The target is an invasion associated locus B family protein from Rhodospirillales, and the sequence shown may be a single domain of it. The binder is a minibinder of 80 residues. Its structures and the verdicts on its changes all come from computation; nothing here has been measured in a laboratory.

Target sequence: MACPHSHLPEPVTMRRLALALLLAAAPWAAIAAEEGKAYGDWRVACEPRPEAKGQACHLFQNQMVQGGQRLLLVRIGKLGPKAEPMIVAEVPLGLDLTLGAAAKIDPGPQVNLRPLTCTPDGCRMAAGLDDTALKAMTLAKGMVIGIVPFGRTEVLQMPVSVNGLAEGLGAIK

Starting binder sequence: QEVPLSKIMKPKDEKELKSLFAKFLKENGIDSSADSPDEMVVVLKDPKTKAKFRKYAEEYAAAGGDPLITWLMDLLLQLA

Backbone model:
């Protein structure tokens, strides 16, 4: 067995405690919309904007099946080219693209999503969010993403948890 | 987060899918079981089993099978 060259000194916990004390005074701890923070079933993701001040953040919910494959990814937040509010959903292949997808907010409006692109991993569906839809999301008791399988008339509804959505939307303002 | 596939289908469609999958396993001599759509995906991760199930789904559709059930079989193949 090769000798490990990266063994740490015995007082590793003492060194890490000292570094933690030094970092406790750093003003970076005041990041308003913290990357990776969870609000219920939603997490924050932020992207730097080269032409804009600060970051553009959104919430995401990544639904996986057993074995780690994605069923549905929903992103809500500052996703537009001018950081305007949008909803973006990655849905399974085989939907009727001419019918698109729908985000149904309960209670609230239906938001119709249009296809942007499809890859082997799914189709990206998107829409802008007006103030009515955003307010409804903060008051929602439930939400689904609906698609129509190609060649069929029945809507397949994929539930999306609203737990933490109101709090998360407030945090990324 | 991990979500059960049963959440996106009606109980009657899940029951039909389970019945068809059990028949598929028996007809192909596959010594596995699957009590949920999530378990079906796990069984289908074997490439030879996946290829056989793709043929099974094609034959089901050609025989006039329920279009929604056909789509659900395709979803299992997509997720596997």
């Amino acid at each position: 067995m090769a000798c490990p060259h990266s063994h740490l000194p015995e007082p590793v916990t003492m060194r890490r405690l000292a570094l933690a004390l030094l970092l406790a005074a750093a003003p970076w701890a005041a990041i308003a919309a913290e990357e990776g923070k969870a609000y219920g079933d939603w997490r924050v993701a932020c992207e730097p904007r080269p032409e804009a001040k600060g970051q553009a953040c959104h919430l995401f919910q990544n639904q996986m099946v057993q074995g780690g494959q994605r069923l549905l990814l929903v992103r809500i937040g500052k996703l537009g080219p001018k950081a305007e509010p949008m909803i973006v959903a990655e849905v399974p292949l085989g939907l009727d693209l001419t019918l698109g997808a729908a985000a149904k907010i309960d209670p609230g409006p239906q938001v119709n999503l249009r296809p942007l692109t499809c890859t082997p991993d799914g189709c990206r569906m998107a829409a802008g969010l007006d103030d009515t839809a955003l307010k409804a999301m903060t008051l929602a008791k439930g939400m689904v993403i609906g698609i129509v399988p190609f060649g069929r008339t029945e809507v397949l509804q994929m539930p999306v948890s609203v737990n933490g959505l109101a709090e998360g939307l407030g945090a990324i303002k | 987060q991990e979500v059960p596939l049963s959440k996106i289908m009606k109980p009657k469609d899940e029951k039909e899918l389970k019945s068809l999958f059990a028949k598929f396993l028996k007809e192909n001599g596959i010594d596995s079981s699957a009590d949920s759509p999530d378990e079906m995906v796990v069984v289908l991760k074997d490439p030879k089993t996946k290829a056989k199930f793709r043929k099974y789904a094609e034959e089901y559709a050609a025989a006039g099978g329920d279009p929604l059930i056909t789509w659900l079989m395709d979803l299992l193949l997509q997720l596997a």

The site on the target combines strands and loops. One stretch, Gln61 to Leu71, offers exposed backbone, polar side chains and the greasy Leu71. Beside it lie Pro92 to Gly94, and then a mixed patch in which Ile147, Leu156 and Met158 are hydrophobic while Arg152 and Glu154 carry opposite charges. The binder meets the first stretch with its N-terminal loop, where the backbones of Gln1 and Val3 hydrogen-bond to the target, and lays helix 4 across the rest, with Trp71 at its center. The starting binder is the first reference; each design below is compared with the reference of the moment.

The first design combines V3H and P67K. Val3, in the N-terminal loop, packs against target Gln63 and pairs backbone to backbone with Met64; Pro67, at the start of helix 4, rests on Arg152. The calculation finds practically no change, so the reference stays. His3 has no lasting contact and Gln1 loses part of its hold, while Lys67 still touches Arg152. New contacts from binder Pro4 to Val65 and Leu79 to Leu71 may offset the losses.

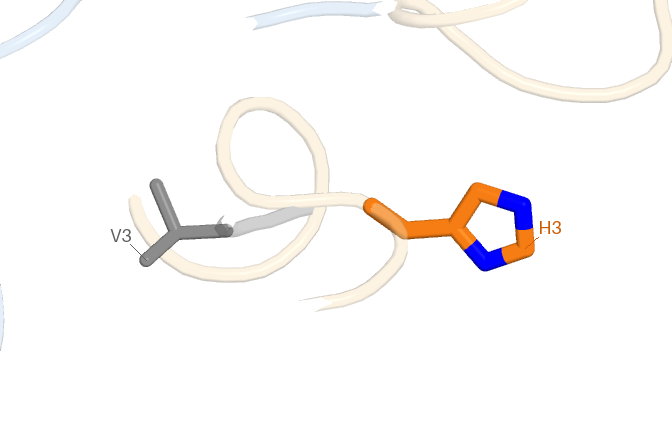
Close-up of V3H, with the old binder laid onto the new pose: old side chain gray, new one orange, and no target residue (blue elsewhere) close enough to be drawn. In every panel, a dashed line is a polar contact in that particular model; the text counts only contacts that most of the models share.

The next design returns to Val3 with a single swap, V3I, which lengthens a hydrophobic side chain. The modelled interface neither improves nor deteriorates, and the reference is kept. Ile3 holds the backbone bond to Met64 and the contact with Gln63, and adds Leu71 and Pro159. Gln1 meanwhile loses its contact with Gln63, which may cancel some of the gain.

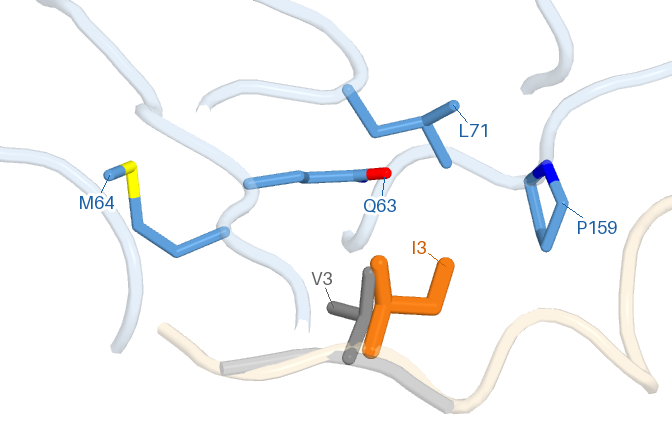
Close-up of V3I beside target residues Gln63, Met64, Leu71 and Pro159.

L72T and A80S come together. Leu72, in helix 4, has no lasting contact with the target, and Ala80, at the C-terminus, only grazes Gln69. The pair underperforms in silico, and the reference remains. Neither new residue changes its own contacts, but binder Pro67 lets go of Arg152 and Trp71 loses Ile147. Replacing greasy Leu72 with polar threonine may unsettle the helix, though the pair cannot be separated.

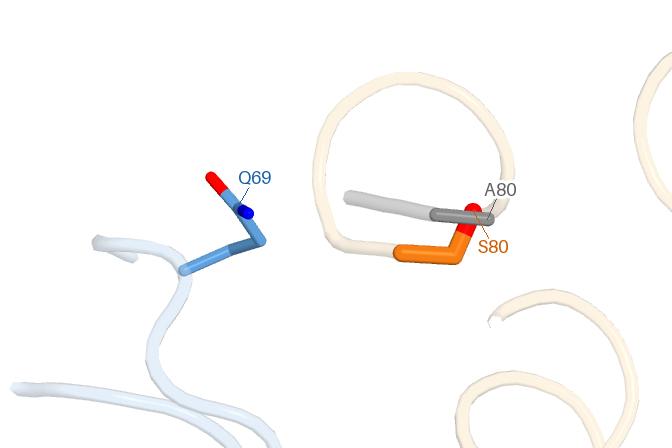
Close-up of A80S beside target residue Gln69.

Another design joins Q1T and D38Y. Gln1 packs on Asp41, Gln61 and Gln63 while its backbone bonds to Asn62 and Met64; Asp38, in helix 2, lies at the edge of Val65 and Gln66. The predicted effect is strongly negative, and the swaps are dropped. The model gives no reliable placement for the binder, so no new contacts can be read. Threonine's shorter side chain may reach less of the target, but D38Y could equally be to blame.

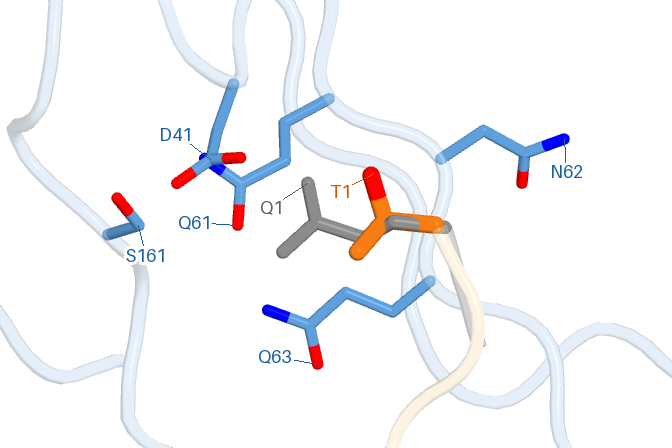
Close-up of Q1T beside target residues Asp41, Gln61, Asn62, Gln63 and Ser161.

Four swaps follow: K10R, D38E, L72R and Q78R. Lys10 forms a salt bridge with target Glu154, Asp38 skims Val65 and Gln66, and Leu72 has no steady contact. Gln78 packs on Pro92 and Leu93, and its side chain hydrogen-bonds to the backbone of Leu93. The calculation strongly disfavors the set, and the reference stands. The binder's position is again too uncertain to interpret. Two new positive charges in helix 4 may be costly, but no single swap can be blamed.

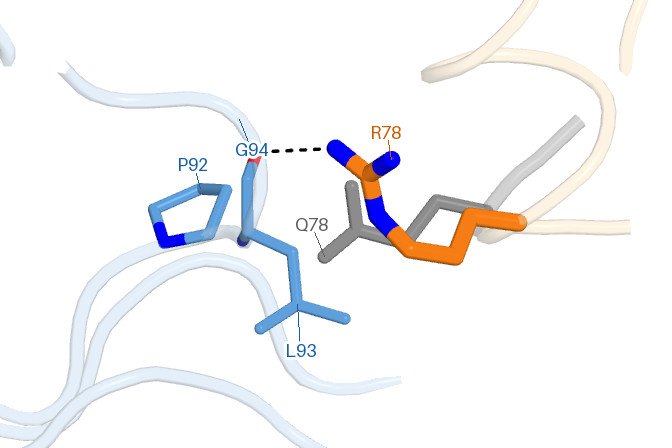
Close-up of Q78R beside target residues Pro92, Leu93 and Gly94.

E2N and L68V are tried as a pair. Glu2 packs on target Gln66 from the N-terminal loop, and Leu68, in helix 4, lies near Pro149, Arg152 and Glu154. The modelled interface deteriorates, and neither swap is carried forward. Asn2 makes only slight contact with Met64 and Val65, and Val68 keeps only a marginal touch on Glu154. Both new side chains are smaller, which may explain the thinner contact.

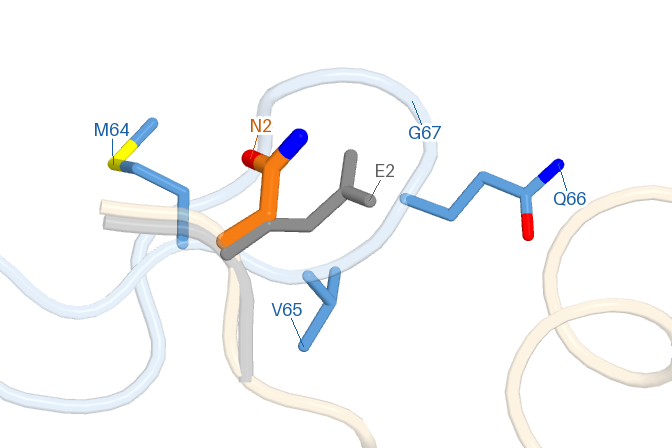
Close-up of E2N beside target residues Met64, Val65, Gln66 and Gly67.

Helix 4 takes all the swaps in the next design: P67W, T70E, W71F and Q78V. Pro67 rests on Arg152, and Thr70 has no steady contact. Trp71 packs on Gly94, Ile147, Pro149 and Leu156 and hydrogen-bonds through its side chain to the backbone of Gly94; Gln78 bonds likewise to Leu93. The result is computed to be highly unfavorable, so the reference is unchanged. There is no dependable pose to compare. Phenylalanine and valine cannot make the side-chain hydrogen bonds of the residues they replace, a plausible cost among four simultaneous changes.

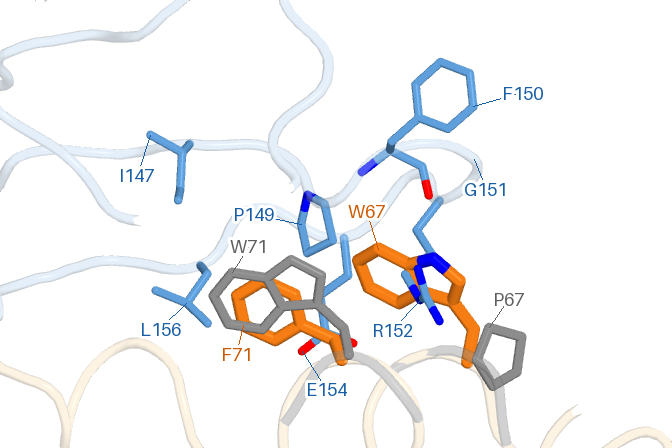
Close-up of W71F and P67W, the variant laid onto the earlier design's pose, with target residues Ile147, Pro149, Phe150, Gly151, Arg152, Glu154 and Leu156.

Q1M, V3G, K7E and L72M are then combined. Gln1 and Val3 anchor the N-terminal loop as described, Lys7 comes near Gln157 and Pro159, and Leu72 has no lasting contact. This design is disfavored by the calculation, and the reference holds. Met1 and Gly3 both lack steady contacts, Glu7 is as marginal as lysine was, and Met72 remains idle. Glycine has no side chain to pack, which may weaken the loop, but the four effects are entangled.

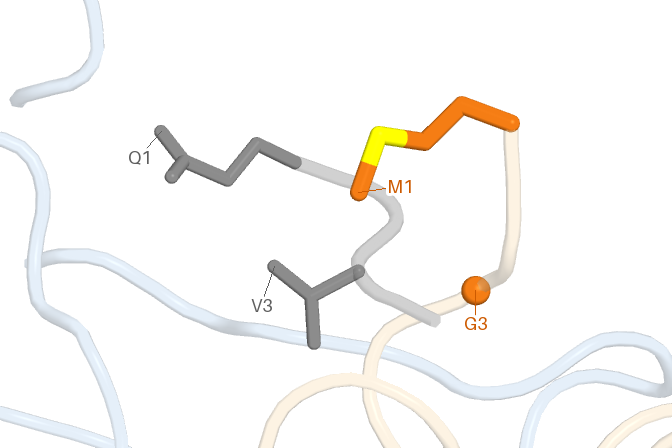
Close-up of Q1M and V3G, with the old binder laid onto the new pose and no target residue close enough to be drawn.

E2Y and K7M alter two loop positions. Glu2 packs on Gln66 alone, while Lys7 has only passing contact with Gln157 and Pro159. The pair outperforms the reference in silico and becomes the new reference. Tyr2 now covers Met64, Val65 and Gln66, and Met7 packs on Pro159, though Gln1 loses Gln63. Larger or less polar side chains probably suit these surfaces better, but the credit cannot be divided between them.

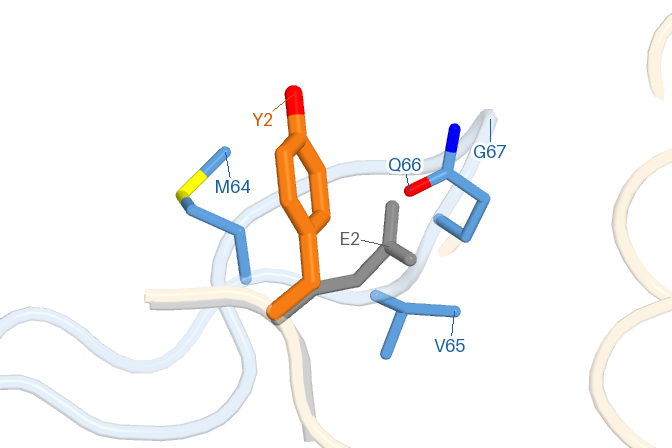
Close-up of E2Y beside target residues Met64, Val65, Gln66 and Gly67.

On this new reference, L5A, D66E, L68Y and L75G are made together. Leu5 packs on Val65 and Leu71; Asp66, just before helix 4, forms a salt bridge with Arg152. Leu68 also touches Arg152, and Leu75 packs on Leu71 and Pro92. The predicted effect is severely negative, and all four are set aside. No trustworthy arrangement emerges. Alanine and glycine remove much of the hydrophobic bulk at two contact points, a likely contributor.

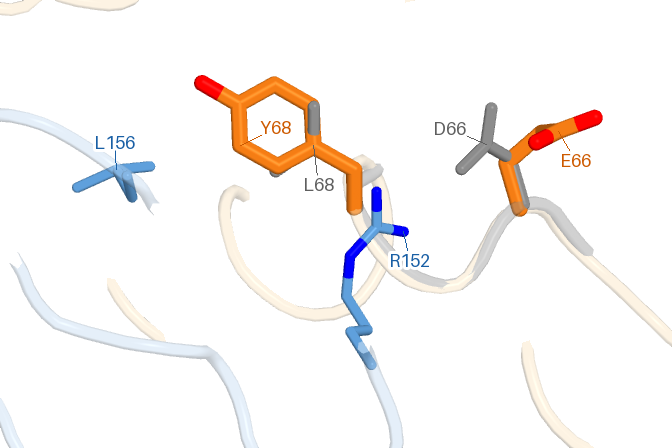
Close-up of L68Y and D66E, the variant laid onto the earlier design's pose, with target residues Arg152 and Leu156.

Q1M is now tested alone. Gln1 packs on Asp41 and Gln61, with its backbone bonded to Asn62 and Met64. The swap is computed to be favorable and is carried forward in a new reference. Met1 keeps all of those contacts and adds Gln63. Its flexible, uncharged side chain may pack more readily here, and because the swap stands alone, the predicted gain belongs to it in this setting.

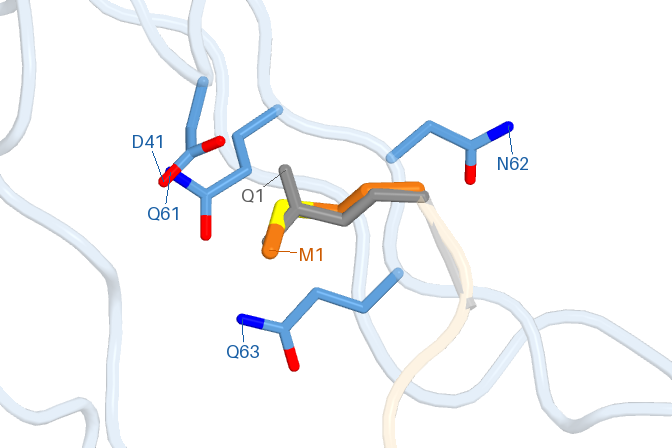
Close-up of Q1M beside target residues Asp41, Gln61, Asn62 and Gln63.

P67L, also alone, replaces the proline that rests on Arg152. The calculation sees no meaningful difference, and the reference stays. Leu67 keeps Arg152 and adds Gly151, yet this small extra contact appears to bring no predicted benefit.

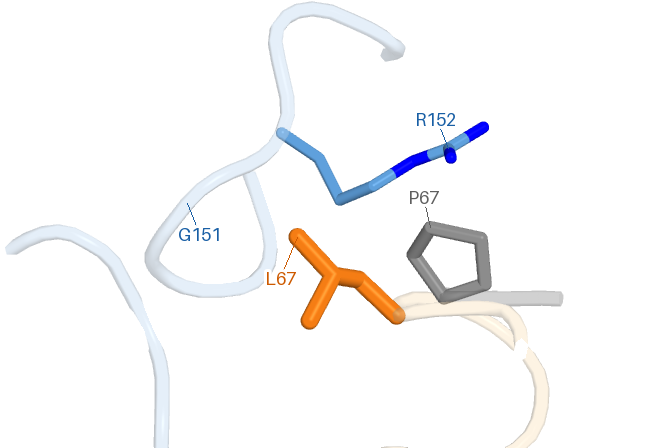
Close-up of P67L beside target residues Gly151 and Arg152.

The next pair is I8L and Y56F. Ile8, in the N-terminal loop, packs on Leu71 and Met158; Tyr56, in helix 3, has no steady contact with the target. The modelled interface deteriorates, and the reference is retained. Leu8 touches the same two residues, Phe56 touches none, and binder Leu79 even gains Leu71. The contacts do not explain the loss.

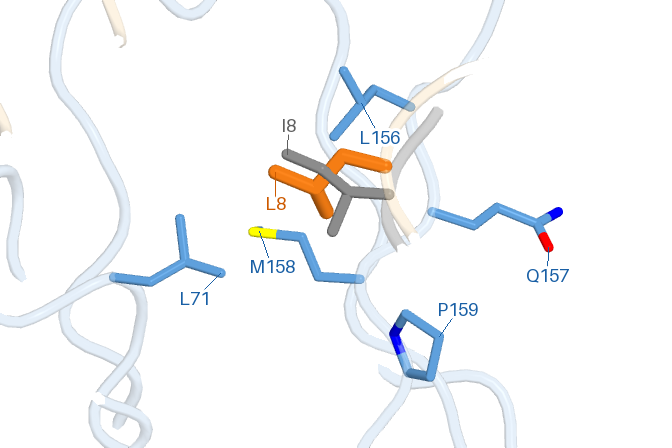
Close-up of I8L beside target residues Leu71, Leu156, Gln157, Met158 and Pro159.

Y2L, L5E, L68F and W71Y form another set. Tyr2 packs on Met64, Val65 and Gln66; Leu5 on Val65 and Leu71; Leu68 lies lightly against Arg152 and Leu156. Trp71 packs on Pro92, Gly94, Ile147, Pro149 and Leu156, with its side-chain bond to the backbone of Gly94. The set falls far below the reference in silico and is rejected. Its pose is unreliable. Putting a negative charge at Leu5, which faces hydrophobic residues, is a likely problem, though not an isolated one.

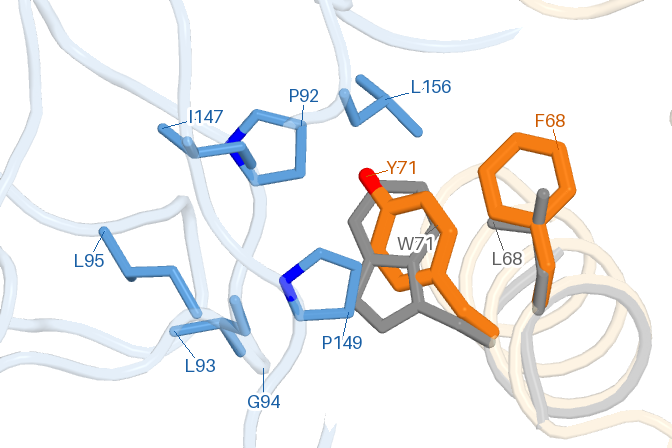
Close-up of W71Y and L68F, the variant laid onto the earlier design's pose, with target residues Pro92, Leu93, Gly94, Leu95, Ile147, Pro149 and Leu156.

L5Y, I8R, P67S and A80M are combined next. Leu5 and Ile8 both pack on Leu71, joined by Val65 and Met158 respectively; Pro67 rests on Arg152, and Ala80 grazes Gln69. The calculation heavily disfavors the combination, leaving the reference in place. The model again cannot settle the binder's position. Arginine at position 8 would bring charge to a hydrophobic contact, which may hurt, but the other swaps could contribute.

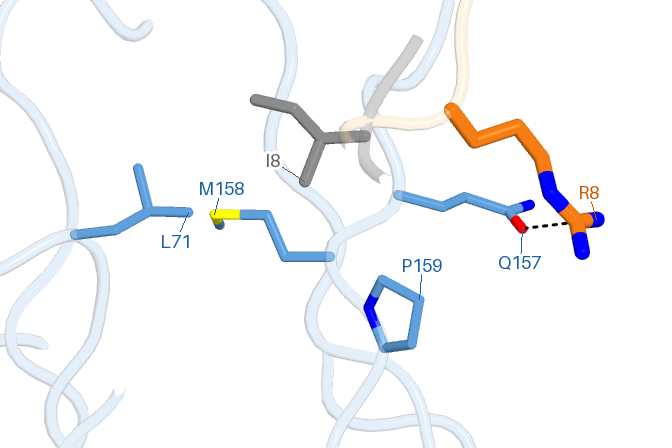
Close-up of I8R beside target residues Leu71, Gln157, Met158 and Pro159.

D38N, K45R, T49I and W71Y make up the following design. Asp38 skims Val65 and Gln66, Lys45 in helix 2 comes near Gly67, and Thr49 in helix 3 has no steady contact. Trp71 has the broad packing and Gly94 bond already described. The predicted effect is positive, and all four swaps enter the new reference. Arg45 hydrogen-bonds through its side chain to the backbone of Gly67. Tyr71 packs only on Gly94 and Pro149 but bonds to the backbone of Leu93. Binder Val41 gains Val65, and Leu79 gains Leu71. These additions may outweigh the lost tryptophan packing; the share of each swap is unknown.

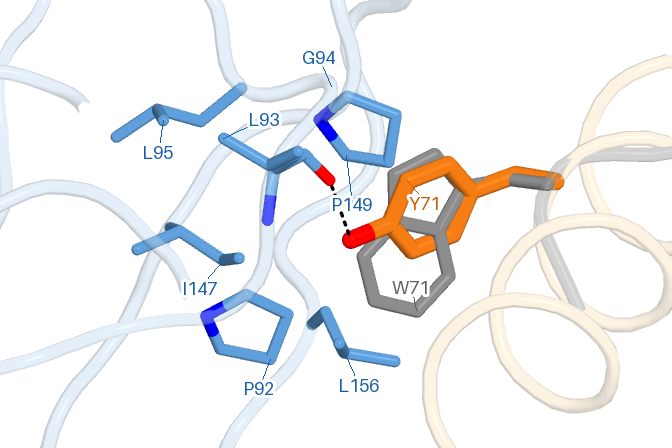
Close-up of W71Y beside target residues Pro92, Leu93, Gly94, Leu95, Ile147, Pro149 and Leu156.

L79F is a single swap near the end of helix 4. Leu79 packs on Val65 and Leu71, and its backbone bonds to that of Gln69. The predicted effect is strongly negative, so the reference is kept. Phe79 retains every one of those contacts and adds Arg70 and Pro92, while binder Val3 gains Leu71 and Gln78 gains Pro92. The contacts do not account for the drop; the bulkier aromatic ring may carry a cost they do not show.

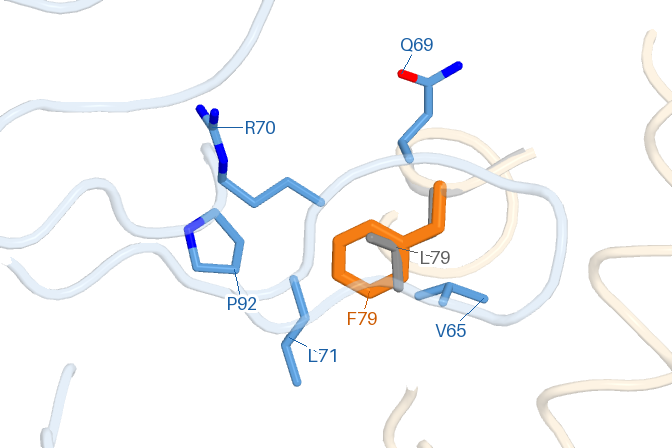
Close-up of L79F beside target residues Val65, Gln69, Arg70, Leu71 and Pro92.

The overall best is therefore the design with D38N, K45R, T49I and W71Y added to E2Y, K7M and Q1M. It is computed to be far more favorable than the starting binder, with a confidently modelled interface, although whether it binds in reality is unknown.

Final binder sequence: MYVPLSMIMKPKDEKELKSLFAKFLKENGIDSSADSPNEMVVVLRDPKIKAKFRKYAEEYAAAGGDPLITYLMDLLLQLA

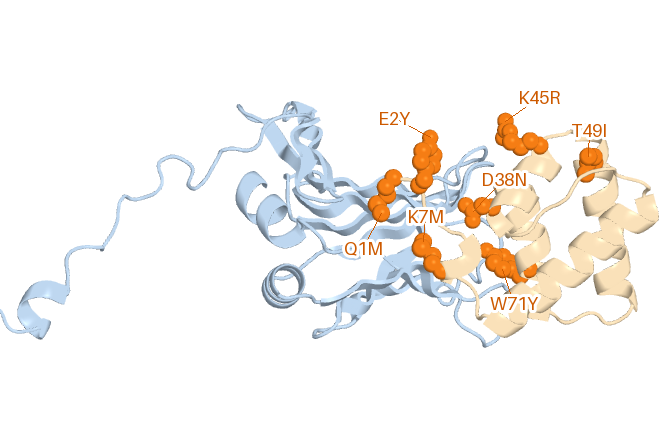
The whole final complex, with the target in pale blue, the binder in pale orange, and the side chains that differ from the start shown as orange spheres.

What this target wants, as far as the predictions show, is an N-terminal loop that lies along Gln61 to Val65 and a helix 4 that covers Leu71 and Pro92 to Gly94. At binder position 1, methionine is favored when tested alone, though it did not rescue a design that also carried V3G. Position 2 seems to suit a broad aromatic such as tyrosine, and position 7 a hydrophobic residue such as methionine, but those two gains arrived together. Position 3 tolerates isoleucine; histidine passes only in a pair, and glycine appears in a losing set.

Positions 5 and 8 face hydrophobic target residues, so keeping leucine and isoleucine there is the cautious choice: every design that changed them fared worse, always with other swaps present. Lys10 opposite Glu154 and Asp66 opposite Arg152 pair opposite charges and are worth preserving, although even their charge-keeping swaps were never tested alone. Position 67 is permissive for leucine, and apparently for lysine.

At position 71, the predictions leave room for an aromatic residue that can also hydrogen-bond: tyrosine appears in both a winning and a losing set, and phenylalanine only in a losing one. Gln78, which bonds to the backbone of Leu93, is best left alone, as is Leu75 against Pro92, with the same caution about grouped swaps. Arginine at position 45 is promising for its bond to Gly67. The clearest warning is at position 79, where leucine is strongly favored over phenylalanine despite the latter's extra contacts. More contact is not, by itself, a better predicted interface.